# Designing a nanobody against a Nitrospira DUF4136 protein

The target is a DUF4136 domain-containing protein from Nitrospira: MNQALRFAWALAVLLCLSSGCTSTMTVEANGSRKTDQPLPPHVTFAVFPTTEVEKDLAFPAYARLVARKLTEQDYKETEPTVAKLGVYLAYGVREQAADVQTSVAQSPSSYTSGSGGTGGYGTTASSAPAAGFRRYVSQVVVVVADLPQSRAAGSVVELWRGQAQTAGPIKDLSALAPLLIEAAFRHFGDETPHTVRHTFSEEEISKLRESP

The starting nanobody, numbered sequentially along its chain: EVQLVESGGGLVQAGDSLRLSCTASGRITSSHAIAWFRQAPGKEREFVSVIRRSIGLIDYADSVRGRFSISADSAKNTVYLQMNSLKPEDTAVYYCAVGGRIKQKGVRLPSSYDHWGQGTQVTVSS

All structures and binding outcomes here are computed predictions, not measurements.

## Trial 1: S31A/G106E

What do S31A in the binder's CDR1 loop and G106E in CDR3 do?

Result: By the model, this variant is more likely to bind than the start and becomes the running best. A31 only grazes target T51, as serine does, and position 106 has no stable target contact either way. The contacts do not explain the gain.

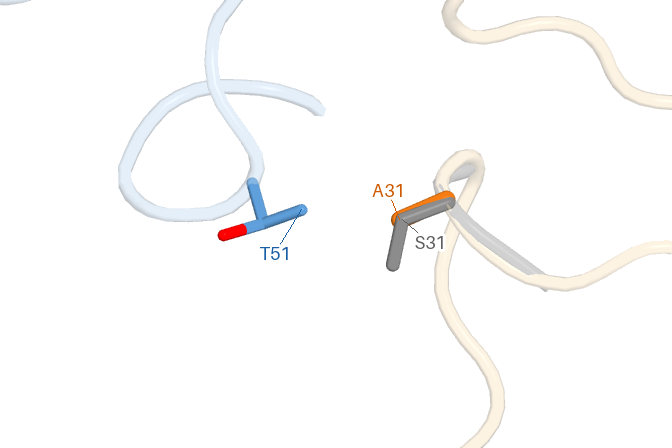
S31A near target T51, with the old side chain gray, the new one orange and target residues blue. Throughout, dashed lines are the polar contacts of just the one model drawn; the description keeps to bonds found in a majority of the models.

## Trial 2: I55W/I102E

What if I55W in CDR2 accompanies I102E in CDR3?

Result: Predicted binding becomes far less likely, and the pair is dropped. Binder I55 rests against target S150 and R151, its backbone hydrogen-bonding to R151, while binder I102 only brushes target G154. The variant cannot be placed reliably. Tryptophan's bulk or glutamate's charge could be responsible.

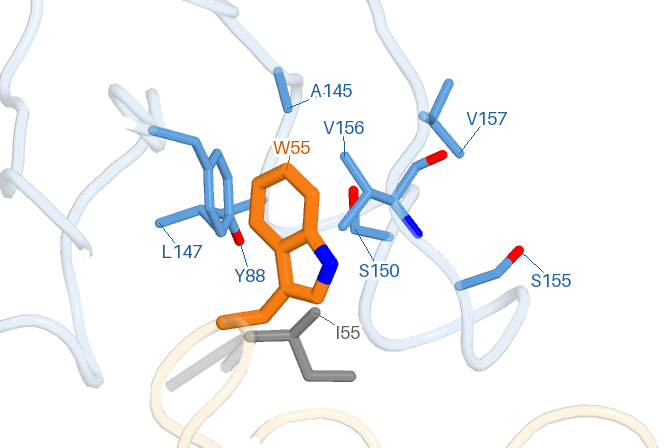
I55W laid onto the earlier pose, among target residues including Y88, L147, S150 and V156.

## Trial 3: G56Q/I102V

How do G56Q in CDR2 and I102V in CDR3 fare?

Result: The model finds this variant far less likely to bind, so the running best stays. Binder G56 hydrogen-bonds through its backbone to target R151, and binder I102 skims target G154. No dependable pose emerges after the replacements. Glutamine may crowd a space that suits glycine, though valine could contribute.

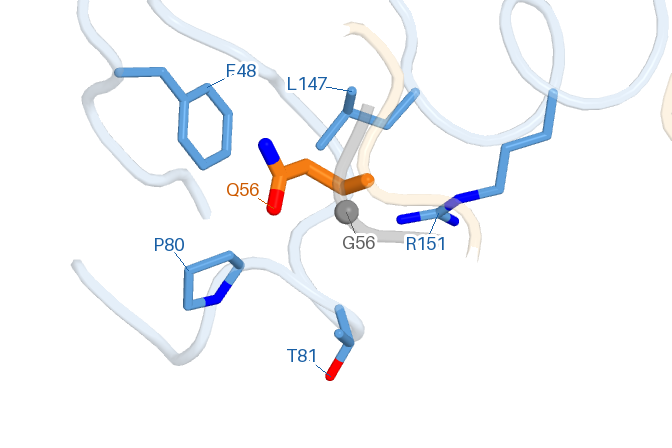
G56Q with target F48, P80, T81, L147 and R151.

## Trial 4: I34M

Does I34M in CDR1 make a difference?

Result: The modelled likelihood of binding is about the same, and the running best is retained. Neither hydrophobic side chain makes lasting contact with the target.

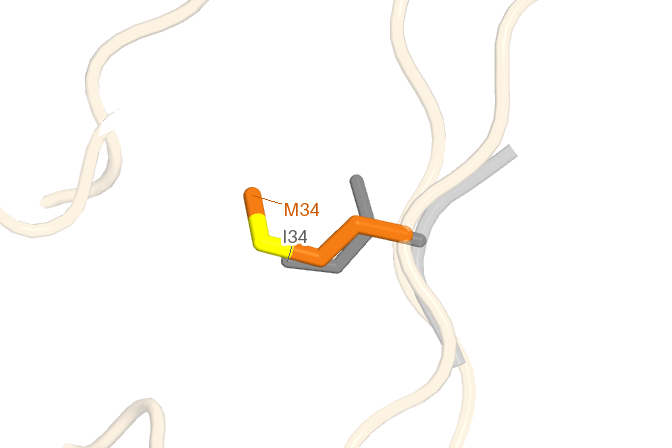
I34M, with no target residue close enough to draw.

## Trial 5: T29S/Q104G

What follows from T29S in CDR1 and Q104G in CDR3?

Result: The design is less likely to bind, by the model, and is set aside. Binder T29 packs against target T51, whereas serine only grazes target T51 and E54. Binder Q104 lies against target R151 and shares a backbone-to-backbone hydrogen bond with it; glycine merely brushes that stretch. Binder I55 gains contact with target G154, but the smaller side chains probably give up more.

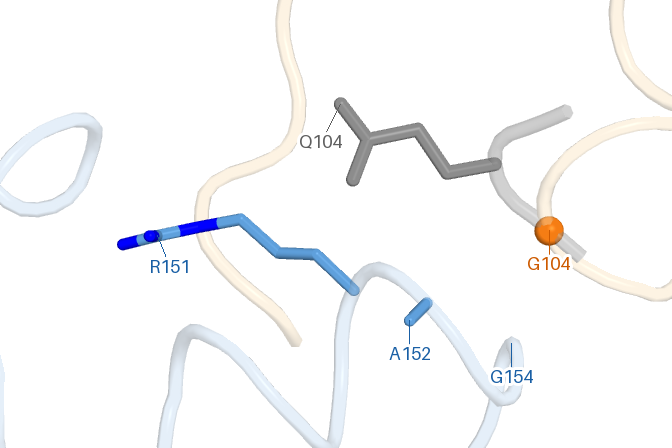
Q104G beside target R151, A152 and G154.

## Trial 6: T29N/S54G

What happens with T29N in CDR1 and S54G in CDR2?

Result: Binding is far less likely in the model, and neither replacement is kept. In the running best, T29 meets target T51 and the binder's S54 backbone hydrogen-bonds to target Y88. The variant has no trustworthy pose. Glycine may loosen the loop, or asparagine may fit poorly.

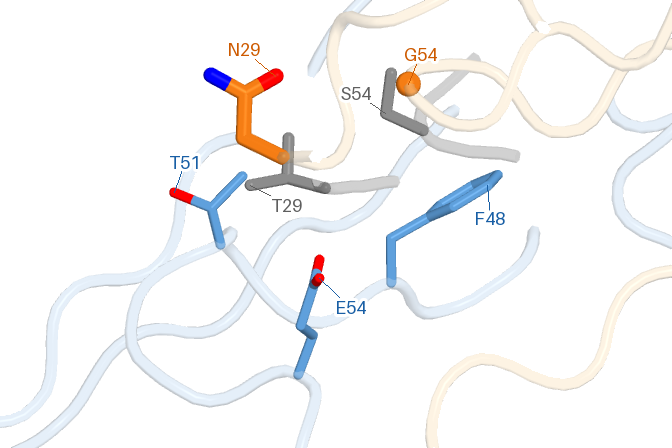
T29N/S54G laid onto the earlier pose, with target F48, T51 and E54.

## Trial 7: I28P

How does the design respond to I28P in CDR1?

Result: It is predicted to be far less likely to bind, so I28 stays. Isoleucine has only glancing contact with target E54, and proline has no stable contact, yet the pose shifts. Binder T29 leaves target T51, and binder S30 loses its hydrogen bonds to target E54. Binder R53 gains a salt bridge to target E54, while binder R52 and S54 bond to the target backbone at R151 and G154, respectively. Proline's backbone constraints may reshape CDR1.

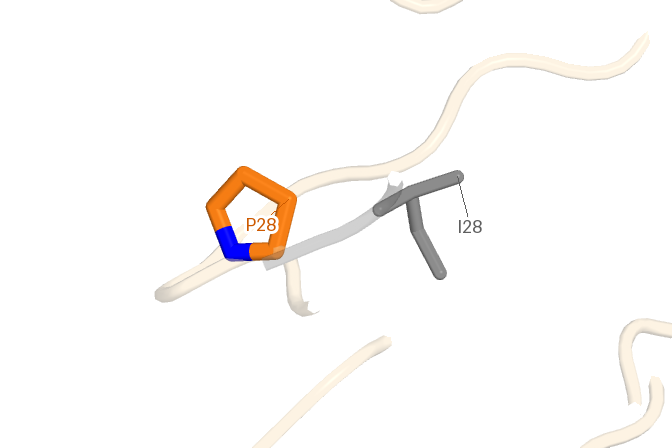
I28P, with the old binder laid onto the new pose and no target residue near enough to draw.

## Trial 8: L57Y/I102Y

What comes of L57Y in CDR2 with I102Y in CDR3?

Result: The model rates the pair less likely to bind, and it is discarded. The tyrosines preserve the old contacts, Y57 against target R151 and Y102 lightly at target G154. Binder I55 gains packing with target G154, but binder Q104 loses its packing and backbone bond with target R151. That loss, shared with trial 5, may explain the decline.

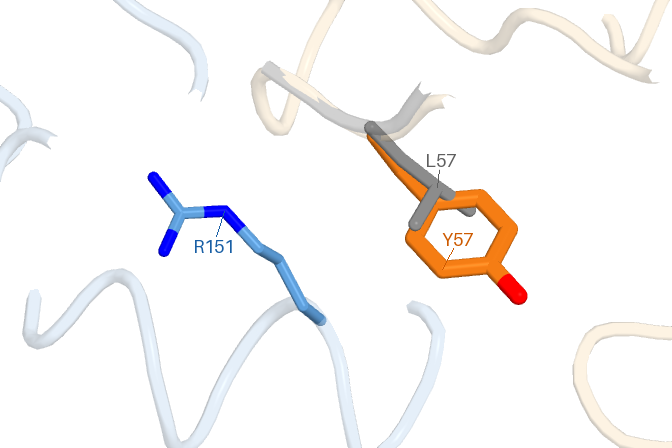
L57Y next to target R151.

## Trial 9: A31S/G56A

What if A31S restores the CDR1 serine while G56A adds a methyl group in CDR2?

Result: Predicted binding is about as likely as before, leaving the running best in place. Binder A56 keeps the backbone bond to target R151 and adds packing against target F48, P80 and T81. However, binder S30 loses its backbone bond to target E54, binder I58 leaves target T81, and position 31 stops grazing target T51. Gains and losses may cancel.

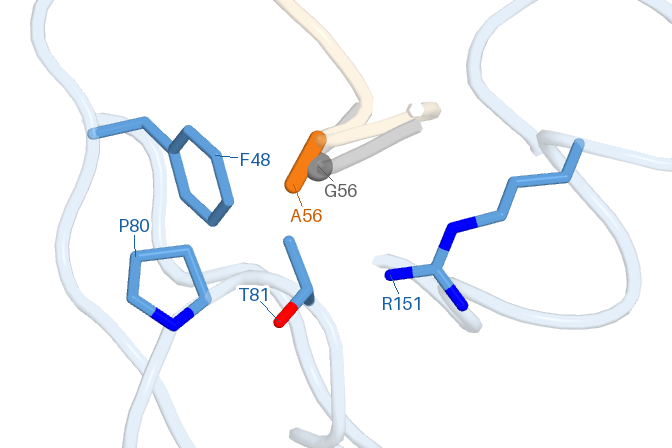
G56A with target F48, P80, T81 and R151.

## Trial 10: S54Y

What does S54Y do in CDR2?

Result: Tyrosine makes binding far less likely, by the model, and is not kept. The serine's backbone bonds to target Y88, but the variant yields no reliable pose. An aromatic ring is plausibly too large here.

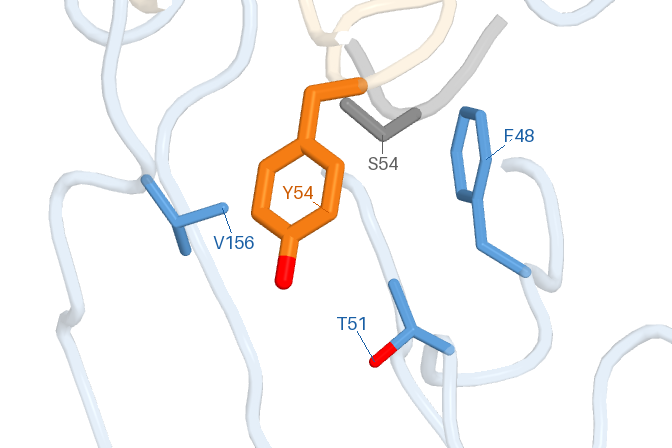
S54Y laid onto the earlier pose, near target F48, T51 and V156.

## Trial 11: R52M

How does R52M, which removes a positive charge from CDR2, fare?

Result: The variant is more likely to bind, by the model, and becomes the running best. Arginine lies against target G154 and hydrogen-bonds to its backbone. Methionine hardly reaches that residue, and binder I55 now packs against it. This contact also appears in the unfavorable trials 5 and 8, so it is an incomplete explanation. A neutral side chain may avoid the cost of stripping water from arginine.

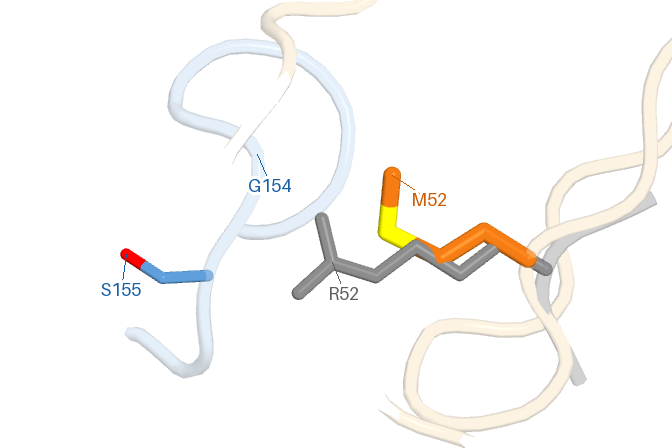
R52M beside target G154 and S155.

## Trial 12: S54T

What is the effect of S54T in CDR2?

Result: The model sees essentially no change in the likelihood of binding, and S54 stays. Threonine preserves the backbone bond to target Y88. Alongside the tyrosine result, this suggests room for an extra methyl group but not a ring.

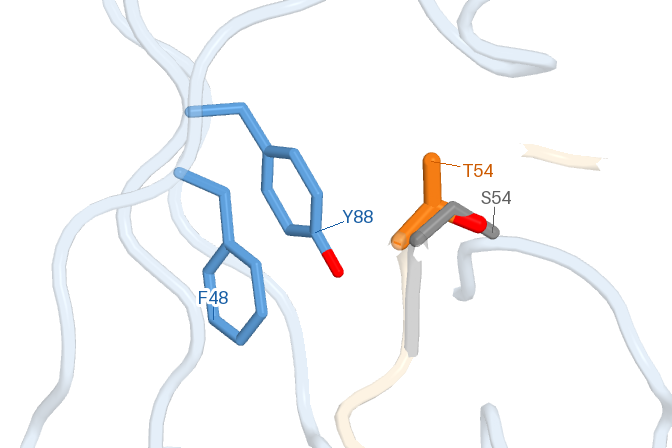
S54T with target F48 and Y88.

## Trial 13: I58Y

Does I58Y in CDR2 change the outlook?

Result: The variant is about equally likely to bind in the model and is not adopted. Both side chains rest on target T81, so the ring seems tolerated without adding anything.

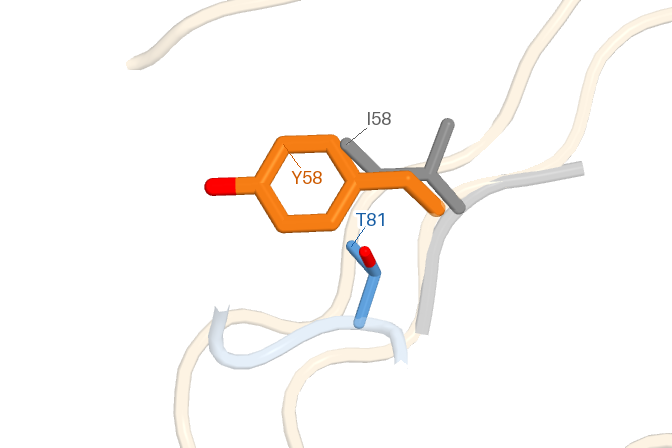
I58Y next to target T81.

## Trial 14: I34M/L109K

What happens when I34M in CDR1 joins L109K in CDR3?

Result: Predicted binding becomes more likely, and both replacements enter the running best. Neither position steadily touches the target before or after, so contacts offer no explanation. I34M alone is neutral in trial 4, which points toward L109K or the combination, although that trial uses an earlier design.

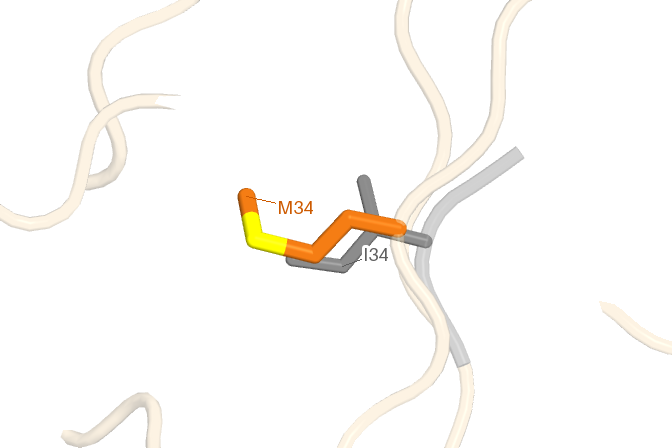
I34M, with no target residue within drawing range.

## Trial 15: M52L/G56I

How do M52L and G56I act together in CDR2?

Result: By the model, the design is far less likely to bind, and both are dropped. Leucine loses methionine's faint contact with target G154. Binder I56 keeps the backbone bond to target R151 and presses against target F48 and P80. Binder R53 forms a salt bridge with target E54, and binder I55 reaches target S155 and V156. Yet binder T29 and S30 release target T51 and E54, suggesting that bulk at position 56 displaces CDR1.

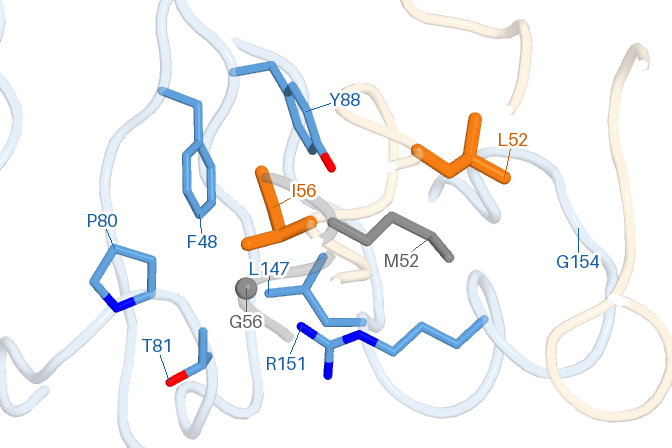
M52L/G56I among target residues including F48, P80, R151 and G154.

## Trial 16: T29D/K103H

What do T29D in CDR1 and K103H in CDR3 bring?

Result: The pair is less likely to bind, according to the model, so the running best stands. Packing against target T51 and A153 persists. Binder H103 adds hydrogen bonds to the target backbone at A152 and A153, and binder Q104 adds a backbone bond to target A152. These contacts do not explain the decline; repulsion between aspartate and target E54 is one possibility.

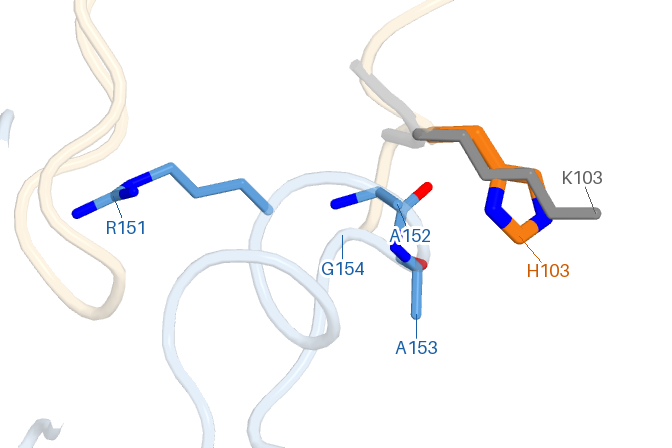
K103H beside target R151, A152, A153 and G154.

## Trial 17: G56M

What does G56M do in CDR2?

Result: Modelled binding is far less likely, and glycine stays. Methionine retains the backbone bond to target R151 and packs against target F48, P80 and T81. Binder R53 gains a salt bridge to target E54, and binder I55 meets target V156, but binder T29 and S30 again lose target T51 and E54. This single replacement supports the inference that bulk here pries CDR1 away.

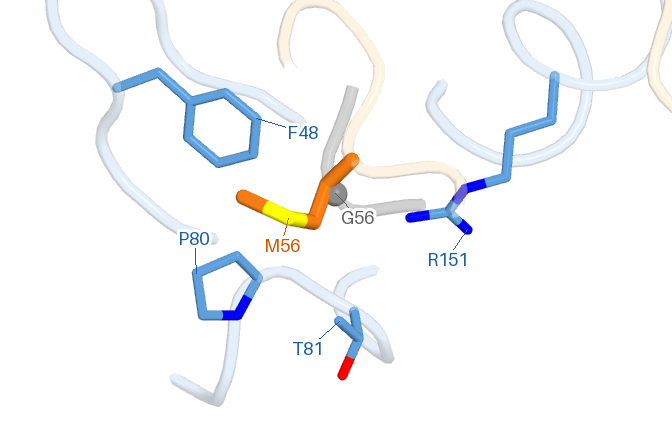
G56M with target F48, P80, T81 and R151.

## The final design: S31A/I34M/R52M/G106E/L109K

The overall best comes from trial 14: EVQLVESGGGLVQAGDSLRLSCTASGRITSAHAMAWFRQAPGKEREFVSVIMRSIGLIDYADSVRGRFSISADSAKNTVYLQMNSLKPEDTAVYYCAVGGRIKQKEVRKPSSYDHWGQGTQVTVSS

By the model, it is far more likely to bind than the start, and its interface is predicted with confidence.

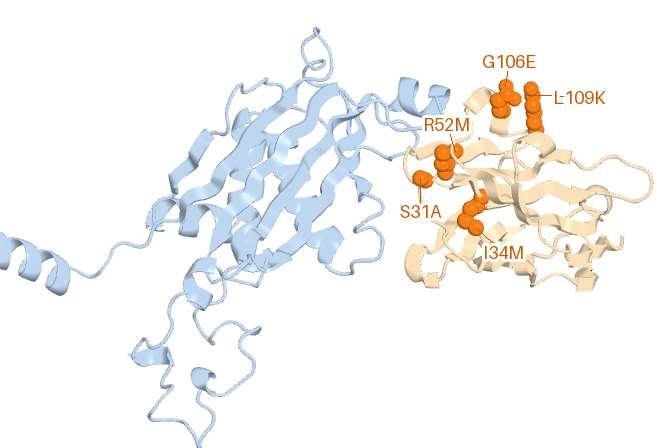
The final complex, with the target pale blue, the binder pale orange and side chains that differ from the start as orange spheres.

## What this target wants from a binder

The predictions favor holding target R151 from two loops: backbone hydrogen bonds from binder I55, G56 and Q104, with packing from I55, L57 and Q104. Binder I58, R101 and K103 add packing on target T81, S155 and A153, respectively. In CDR1, they favor the small hydroxyl-bearing T29 against target T51 and S30 bonded to target E54. Every variant seen to lose that whole CDR1 grip is predicted far less likely to bind, despite a new salt bridge.

Within the binder's CDR2, the model prefers methionine to arginine at 52 and accepts serine or threonine at 54, glycine or perhaps alanine at 56, and isoleucine or tyrosine at 58. Aliphatic residues remain the safer choice at 55 and 57, though alternatives appear only in paired replacements. The predictions argue against proline at 28, bulk at 54 or 56, and new contacts gained at the expense of CDR1 or Q104.